# Shaping a nanobody against a DUF433 protein

The target, a DUF433 domain-containing protein from Thermoproteota (possibly one domain of it): MPVVKTPGVLGGSARIEGTRIAVWMIVSLIRSGWTVEQILEEYPGLTREQVEEALAYYEEHRDEVDGEIERADELWEIGKRHSEADLRAREAEEALRRALREAG

The starting nanobody: DVQLVESGGGLVQPGGSLRLSCAYSGSYYYILLVDWYRQAPGKERELVAGIDSIYDDYADSTNYADSVKGRFTISRDSAKNTVYLQMNSLKPEDTAVYYCNALAGGRRSISPYWGQGTQVTVSS

Computed backbone of the complex, before any changes:
């Protein structure tokens, strides 16, 4: 299968080989109402076969991929609780903390 | 909706350097990742480099196509909502339109977004 896992690439998530498109991202788009044709139009370098193999991987590894989607849903819930301005302020604070850790 | 604007392209001699910028703005809750792609005339769009912090809250994770490893560096300045691609030791084969791609979490779910591209020409 052209689905691969590589340590350090997307946290080791199952992804389409040669891309940074994880299987869970494809499944999330489909769940959001995207068709395979829309995905192919949005990502011109993907083939139908690659998308279908990602979906086949999902059928065999549902718990793994659903767990990844659940983590992404948590990020969405956190962001939803904050306004756009609050989210941008929080990102700036984290960048500052990161920079201070690196300097210290 | 997220808007992505690439800049920094131009004409450069082989061995030269350029820094591309991808400024993102608009209505979103978070940016999951930002990737640089490129497309030469008559060729498929290909991944060049990517950056994310999805899997480590405290550090950016970066990845590169083999053809650019050691020559290109992707980085992010979150305070400026900008991702950079530093391109060194440029070769004629690097000539392409470079596109910024982001996967962002918005009101309902994640969605991909693309900039309009910036031309890089490496002329011997």
């Amino acid at each position: 299968m052209p689905v691969v896992k590589t340590p350090g690439v997307l946290g080791g998530s199952a992804r389409i080989e040669g891309t940074r498109i994880a299987v869970w991202m494809i499944v999330s788009l489909i769940r959001s109402g995207w068709t395979v044709e829309q995905i192919l139009e949005e990502y011109p370098g993907l083939t139908r076969e690659q998308v279908e193999e990602a979906l086949a991987y999902y059928e065999e590894h549902r718990d793994e991929v659903d767990g990844e989607i659940e983590r992404a849903d948590e990020l969405w819930e956190i962001g939803k609780r904050h306004s756009e301005a609050d989210l941008r302020a929080r990102e700036a604070e984290e960048a500052l903390r990161r920079a201070l850790r690196e300097a210290g | 909706d997220v808007q992505l604007v690439e800049s920094g392209g131009g004409l450069v001699q082989p061995g030269g350097s350029l820094r591309l910028s991808c400024a993102y703005s608009g209505s979103y809750y978070y940016i999951l990742l930002v990737d640089w792609y490129r497309q030469a005339p008559g060729k498929e769009r290909e991944l060049v480099a990517g950056i994310d912090s999805i899997y480590d809250d405290y550090a950016d994770s970066t990845n590169y196509a083999d053809s650019v490893k050691g020559r290109f560096t992707i980085s992010r300045d979150s305070a400026k909502n900008t991702v950079y691609l530093q391109m060194n030791s440029l070769k004629p084969e690097d000539t392409a339109v470079y596109y910024c791609n982001a996967l962002a979490g918005g009101r309902r779910s994640i969605s991909p977004y693309w900039g309009q591209g910036t031309q890089v020409t490496v002329s011997s």

The site on the target includes loop residues Gly8 to Gly11, Arg20, Trp34 and Tyr43. Helices contribute Trp24, Met25, Ser28, Leu29, Ser32 and Glu42, along with a stretch from Arg71 to Ser83 that carries Trp76. Numbering is sequential along each chain and follows no antibody scheme.

Every structure and outcome here is a computed prediction, with no laboratory measurement behind it. Each design is made from the running best and compared with it.

## Around the target's Trp76 and Met25

Problem: The binder's Gly106, in CDR3, makes a backbone hydrogen bond to target Trp76. What does G106L do?

Solution: It is predicted to be helpful and becomes the running best. Leu106 only grazes Trp76, so the contacts do not explain the gain.

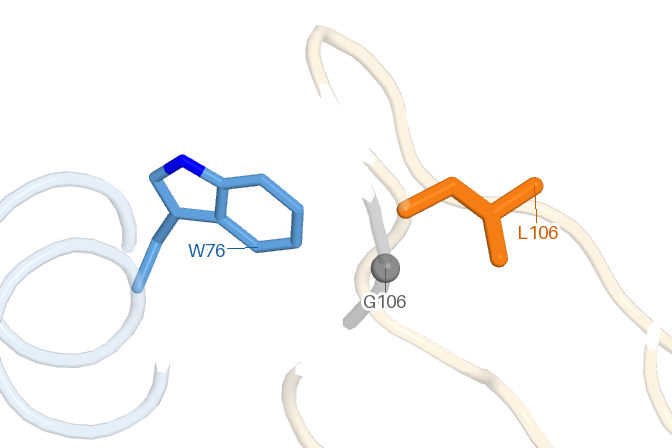
G106L beside target Trp76, with the old side chain gray, the new one orange and the target's residues blue. Here and below, any dashes link polar atoms that lie close in one sampled model; a bond that most other predictions lack is treated as absent in the text.

Problem: Binder Tyr30 now brushes target Gly79, while Tyr55 lies against Leu10 and Gly11 and hydrogen-bonds to Ser13 and Trp24. Binder Leu103 touches target Met25, and Ile110 touches Met25, Ser28 and Leu29. How does Y30I+Y55L+L103F+I110M fare?

Solution: Computed binding goes up, and all four substitutions are kept. Ile30 rests on target Leu75 and Trp76, Phe103 spans Trp24, Met25 and Leu29, Met110 reaches Ala72, and Leu55 makes only glancing contacts. Binder Leu106 also gains a backbone bond to Trp76. Broader hydrophobic coverage may help, though no single substitution can take the credit.

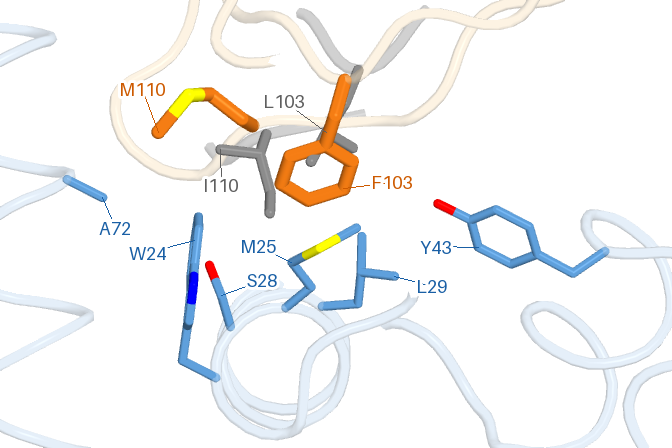
I110M and L103F with target Trp24, Met25, Ser28, Leu29, Tyr43 and Ala72.

Problem: Binder Tyr29 covers target Trp76, Gly79, Lys80 and Ser83, and Ile54 has no lasting contact. The backbone of binder Arg107 bonds to Trp76, while Arg108 leans on it and forms salt bridges with target Asp73 and Glu77. What follows from Y29F+I54N+R107P+R108G?

Solution: The design is inferior by the score. Phe29 hardly reaches the target and Asn54 stays free. Pro107 meets target Asp73 and Trp76, and the Gly108 backbone bonds to Ser32. Losing the tyrosine's coverage and both salt bridges could account for the drop.

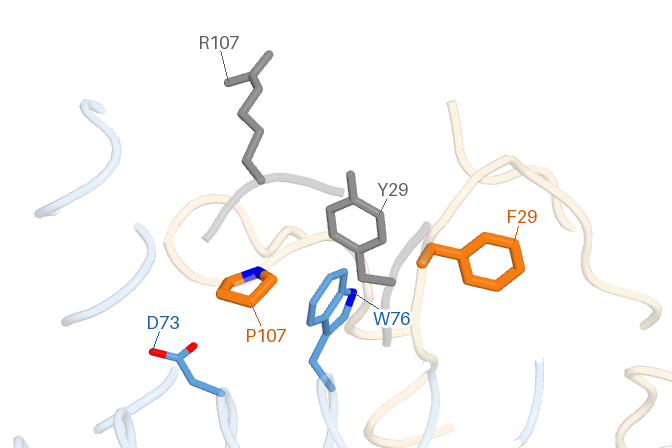
Y29F and R107P near target Asp73 and Trp76, with the old binder laid onto the new pose.

## Across the site, from Arg20 to Glu77

Problem: Binder Leu32 contacts target Trp24 and Leu75, and Leu55 skims Arg71, Leu75 and Ile78. Binder Asp52 pairs with target Arg20 and bonds to the Leu10 backbone, while Pro112 sits among Leu29, Trp34, Glu42 and Tyr43. What about L32I+D52N+L55S+P112N?

Solution: Computed binding falls steeply. Ile32 keeps only target Trp24, Asn52 loses the salt bridge, and Ser55 has no stable contact. Asn112 hydrogen-bonds to target Glu42 and Tyr43 but leaves Leu29 and Trp34. The new bonds probably cannot repay the lost charge pair and nonpolar contact.

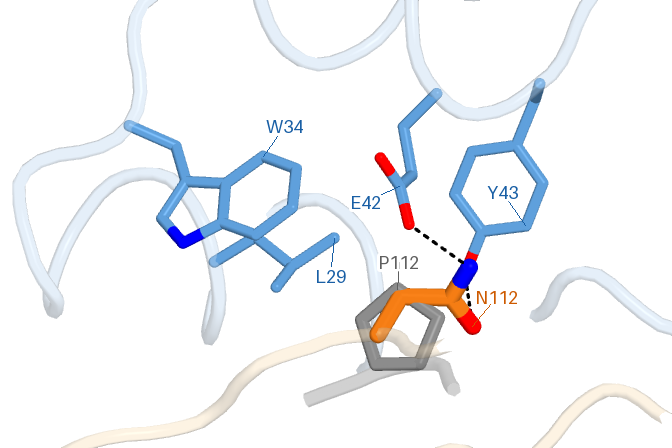
P112N among target Leu29, Trp34, Glu42 and Tyr43.

Problem: Binder Tyr29 lies along the target's Trp76 helix, Leu33 touches Met25, and Asp35 forms a salt bridge with Arg20. What is the effect of Y29L+L33D+D35W?

Solution: It is predicted to be very harmful, and no reliable binding arrangement emerges. Placing a charge beside the nonpolar methionine and a bulky ring in place of the arginine's partner are both plausible causes.

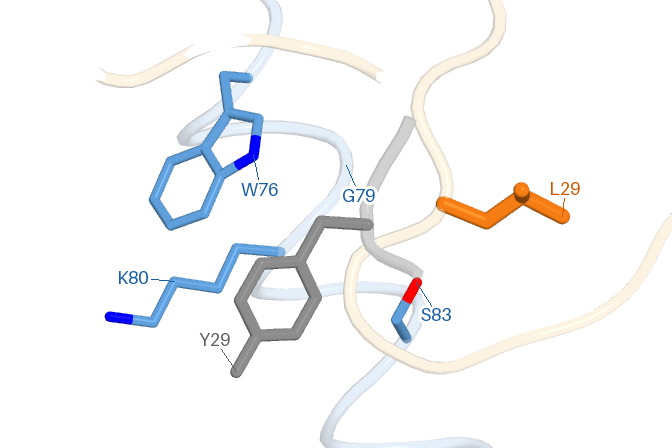
Y29L with target Trp76, Gly79, Lys80 and Ser83.

Problem: Binder Arg107 bonds to target Trp76 through its backbone. How does R107P do alone?

Solution: It is inferior by the score. Pro107 rests on target Asp73 and Trp76, but binder Leu106 loses its bond to Trp76, Arg108 its bridge to Glu77, and Tyr29 its contact with Ser83. Proline restricts the backbone and may reposition the loop unfavorably in this setting.

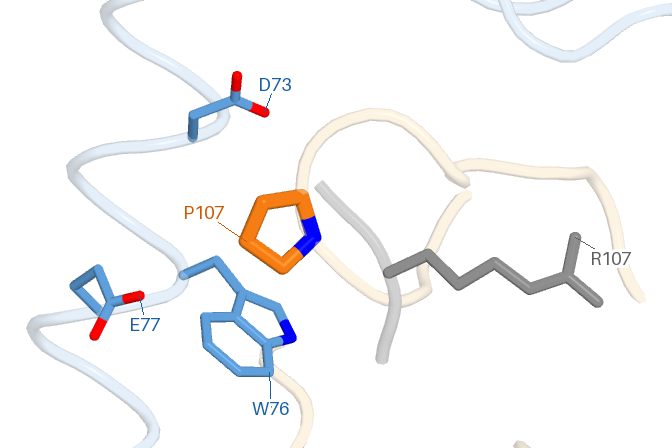
R107P near target Asp73, Trp76 and Glu77, with the old binder laid onto the new pose.

Problem: Binder Arg108 lies against target Trp76 and pairs with Asp73 and Glu77. What happens with R108Y?

Solution: Computed binding goes down. Tyr108 makes just a backbone bond to target Ser32, and binder residues 106 and 107 lose their bonds to Trp76. A neutral ring presumably suits these two acidic residues less well than arginine does.

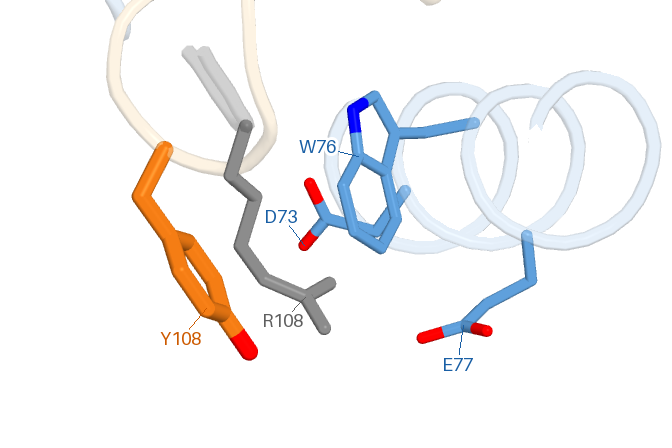
R108Y with target Asp73, Trp76 and Glu77.

## The Arg20 loop and the Tyr43 patch

Problem: Binder Gly50, in CDR2, is only just in contact with target Arg20. What does G50S bring?

Solution: The design is far inferior by the score. Ser50 presses on Arg20 and hydrogen-bonds to it, while binder Asn63 loses its own bond to Arg20 and its contact with target Val9. Even a small side chain seems to disturb the arrangement around the arginine.

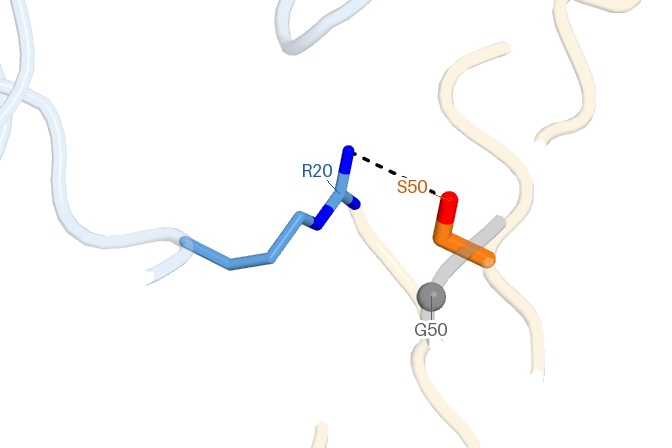
G50S beside target Arg20.

Problem: Binder Pro112 nestles among target Leu29, Trp34, Glu42 and Tyr43. How does P112R compare?

Solution: Computed binding drops sharply. Arg112 touches and hydrogen-bonds to target Tyr43 alone, forming no salt bridge with Glu42. A long, charged side chain is probably a poor fit for this largely hydrophobic patch.

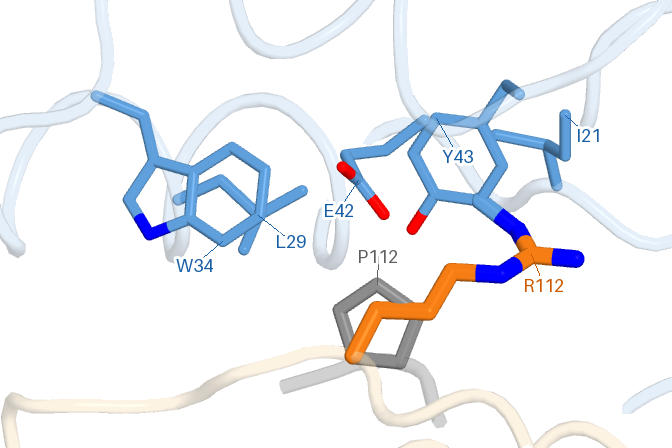
P112R with target Ile21, Leu29, Trp34, Glu42 and Tyr43.

Problem: Binder Leu33 touches target Met25, Asp52 engages Leu10 and Arg20, and Met110 touches Ala72. What comes of L33S+D52N+M110S?

Solution: The combination is predicted to be harmful. The nanobody shifts, Ser33 and Asn52 make only faint contacts, and binder Tyr29 leaves target Trp76, Lys80 and Ser83. Ser110 bonds to target Ser28 and Ser32, which apparently does not offset the lost salt bridge and packing.

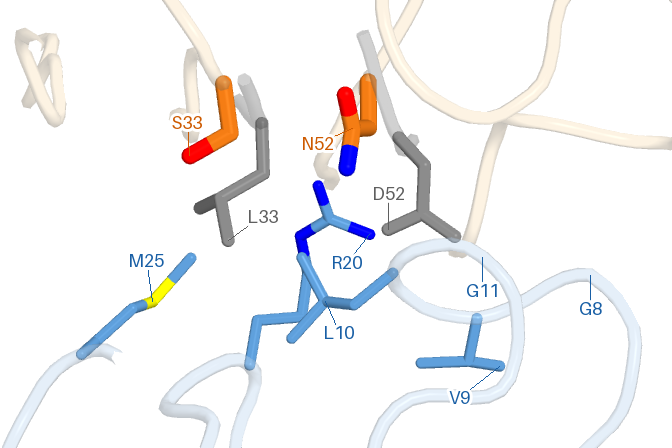
D52N and L33S near target Gly8 to Gly11, Arg20 and Met25.

## CDR1 and its neighbors

Problem: Binder Tyr29, in CDR1, spans target Trp76, Gly79, Lys80 and Ser83. What does Y29M do?

Solution: Computed binding declines. Met29 finds no lasting contact, and binder residues 106 and 107 lose their bonds to Trp76. Phenylalanine also fails to hold this surface, which suggests that tyrosine's ring and hydroxyl both matter.

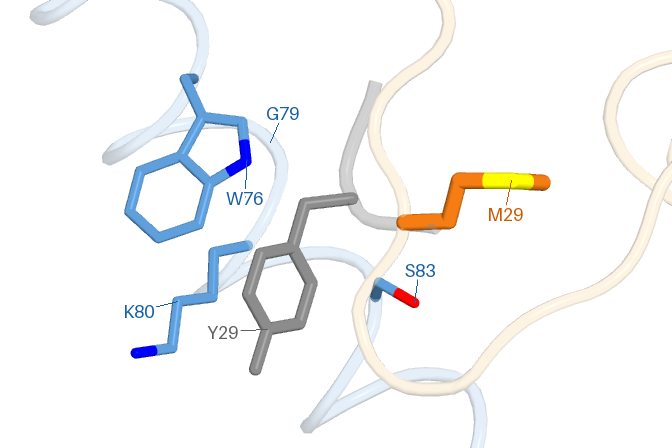
Y29M with target Trp76, Gly79, Lys80 and Ser83.

Problem: Binder Asp35 lies against target Arg20 in a salt bridge. What is the result of D35F?

Solution: By the score it is far inferior, and the complex cannot be placed with confidence. This single substitution removes a negative charge and adds bulk beside the arginine, and either could be responsible.

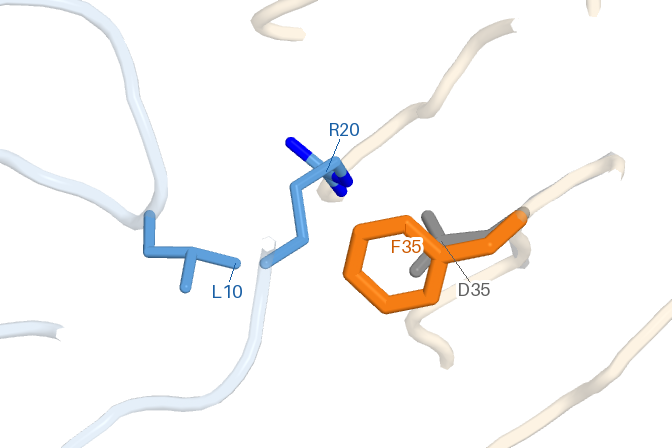
D35F near target Leu10 and Arg20, with the variant laid onto the earlier design's pose.

Problem: Binder Ile30 rests on target Leu75 and Trp76, while Gly50 grazes Arg20 and Gly105 grazes Trp76. How does I30T+G50T+G105D fare?

Solution: Computed binding goes down by a wide margin. Thr30 loses target Leu75, and Thr50 presses on Arg20. Asp105 bonds to target Trp76 but sits near the like charge of Asp73. Repulsion may contribute, although the G50S result suggests that filling position 50 could be enough.

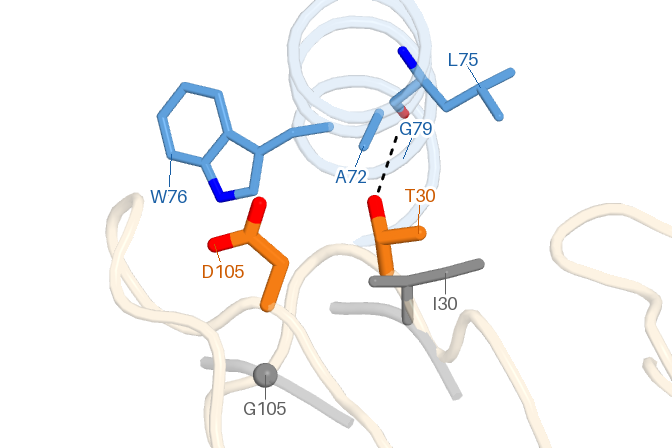
I30T and G105D with target Ala72, Leu75, Trp76 and Gly79.

Problem: Binder Asp35 pairs with target Arg20, Gly50 lies just beside that arginine, and Phe103 covers Trp24, Met25 and Leu29. What about D35Y+G50E+F103M?

Solution: The set is predicted to be strongly harmful, leaving no dependable model of the complex. Glu50 evidently does not rescue a design lacking Asp35. Crowding around target Arg20 is a likely cause, with the lost ring at binder position 103 another candidate.

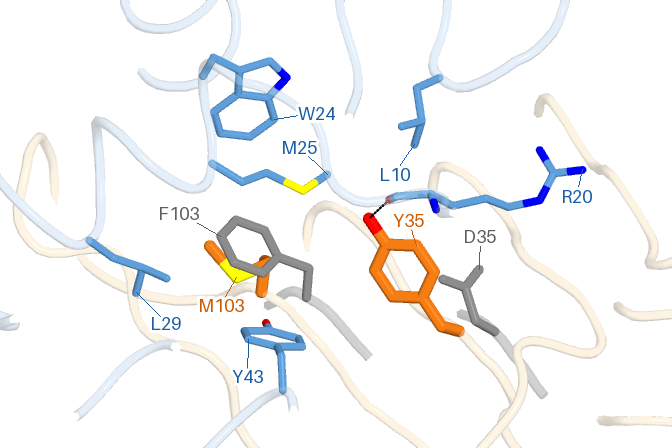
F103M and D35Y with target Leu10, Arg20, Trp24, Met25, Leu29 and Tyr43.

Problem: Binder Leu33 touches target Met25, Gly50 brushes Arg20, Leu55 skims the helix around Leu75, and the Leu106 backbone bonds to Trp76. What follows from L33E+G50D+L55V+L106F?

Solution: Computed binding falls heavily, and no trustworthy placement is found. Acids near an arginine might seem attractive, but one replaces a hydrophobic contact and the other fills the space glycine leaves. Their separate effects are unknown.

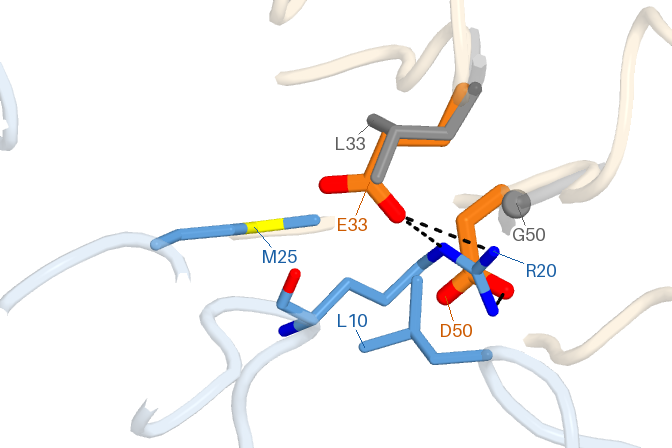
L33E and G50D near target Leu10, Arg20 and Met25.

Problem: Binder Leu33 contacts only Met25 on the target. What does L33Y change?

Solution: It is predicted to be harmless but no improvement, so Leu33 stays. Tyr33 reaches target Leu10 and Trp24 as well as Met25, while binder Asn63 loses its bond to the Gly8 backbone. The position seems to accept a ring, with gains and losses perhaps cancelling.

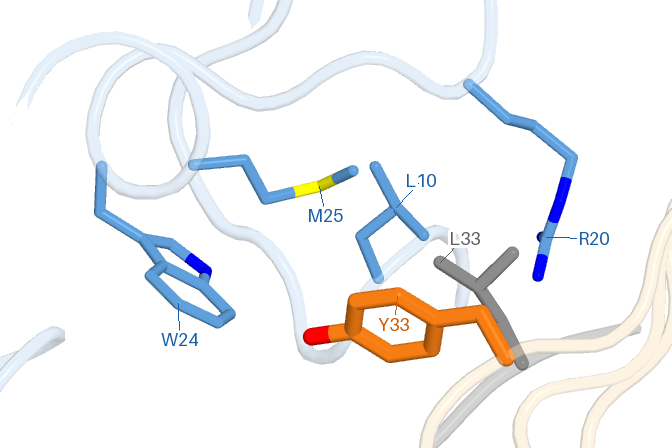
L33Y with target Leu10, Arg20, Trp24 and Met25.

## The hydrophobic surfaces at Leu29 and Leu75

Problem: Binder Tyr28 has no stable contact, the Arg107 backbone bonds to target Trp76, and Pro112 sits among Leu29, Trp34, Glu42 and Tyr43. How does Y28F+R107P+P112V do?

Solution: It is superior by the score and becomes the running best. Val112 keeps all four of the proline's partners, while Phe28 grazes target Ser83 and Pro107 grazes Trp76. Binder Asp57 gains a salt bridge to target Arg71 and Met110 engages Ser28 and Ser32, though Arg108 loses Glu77. Since R107P is unfavorable alone, the gain presumably comes from the other substitutions or from the combination.

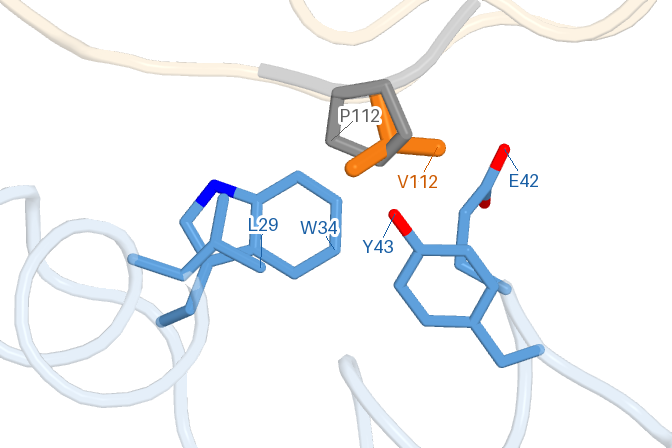
P112V among target Leu29, Trp34, Glu42 and Tyr43.

Problem: Binder Phe103 covers target Trp24, Met25 and Leu29. What happens when F103L restores the starting residue?

Solution: Computed binding goes down sharply. Leu103 keeps target Trp24 and Met25 but no longer reaches Leu29, and new hydrogen bonds elsewhere do not compensate. This isolates the phenylalanine's value, which probably lies in spanning the whole hydrophobic patch.

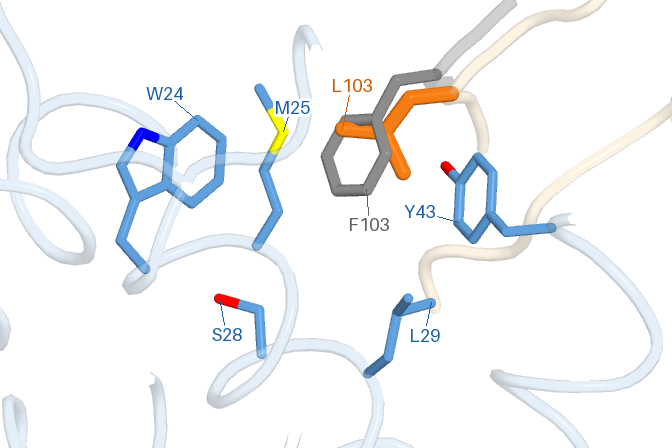
F103L with target Trp24, Met25, Ser28, Leu29 and Tyr43.

Problem: Binder Ile30 rests on target Leu75 and Trp76, Ile51 brushes Arg20, and Ser109 lightly touches Ser32 and Trp76. What is the effect of I30V+I51Y+S109L?

Solution: The design is inferior by the score. Val30 and Tyr51 keep their predecessors' contacts, and Leu109 settles against target Ser32. However, binder Asp52 and Asp57 lose their salt bridges to target Arg20 and Arg71, which may explain the decline.

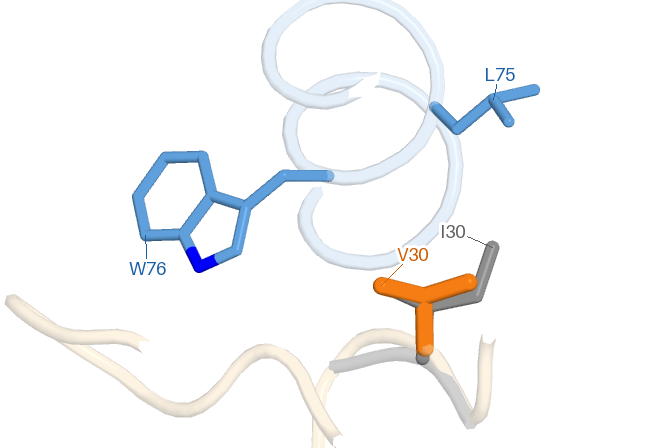
I30V with target Leu75 and Trp76.

## What the target wants

The best design overall carries G106L, Y30I+Y55L+L103F+I110M and Y28F+R107P+P112V. It is far superior to the start by the score, and its interface is predicted with confidence.

Its sequence: DVQLVESGGGLVQPGGSLRLSCAYSGSFYIILLVDWYRQAPGKERELVAGIDSILDDYADSTNYADSVKGRFTISRDSAKNTVYLQMNSLKPEDTAVYYCNAFAGLPRSMSVYWGQGTQVTVSS

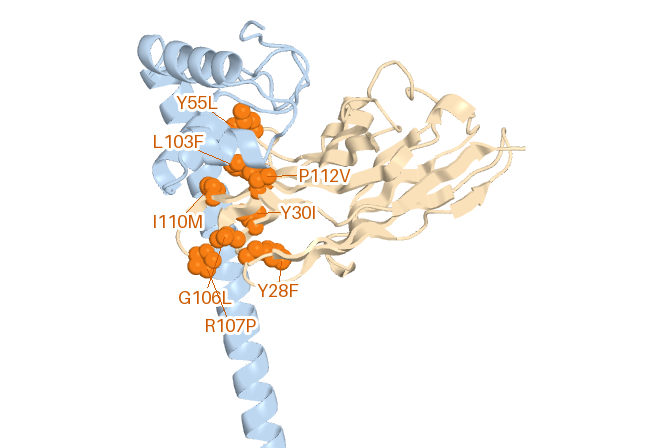
The final complex, with the target pale blue, the binder pale orange and the side chains that differ from the start as orange spheres.

Around target Arg20, the predictions favor keeping binder Asp35 and Asp52 as charge partners, Asn63 as a hydrogen-bond partner, and glycine at position 50. Every design with an aromatic residue at 35 or any side chain at 50 fares much worse. The evidence for Asp52 is less direct, since it changes only in combinations.

On the hydrophobic face, they favor binder Phe103 across target Trp24, Met25 and Leu29, with leucine or tyrosine at position 33 against Met25. Binder position 112 suits a compact nonpolar residue, valine or proline, among target Leu29, Trp34, Glu42 and Tyr43.

Along the target's Trp76 helix, they favor binder Tyr29, a nonpolar residue such as isoleucine at 30, leucine at 106 and arginine at 108. Binder Asp57 adds a salt bridge to target Arg71.

The predictions argue against polar or charged replacements at binder positions 33 and 112, and against an acid close to target Asp73. Above all, they discourage gaining a hydrogen bond at the cost of hydrophobic packing or the network around Arg20.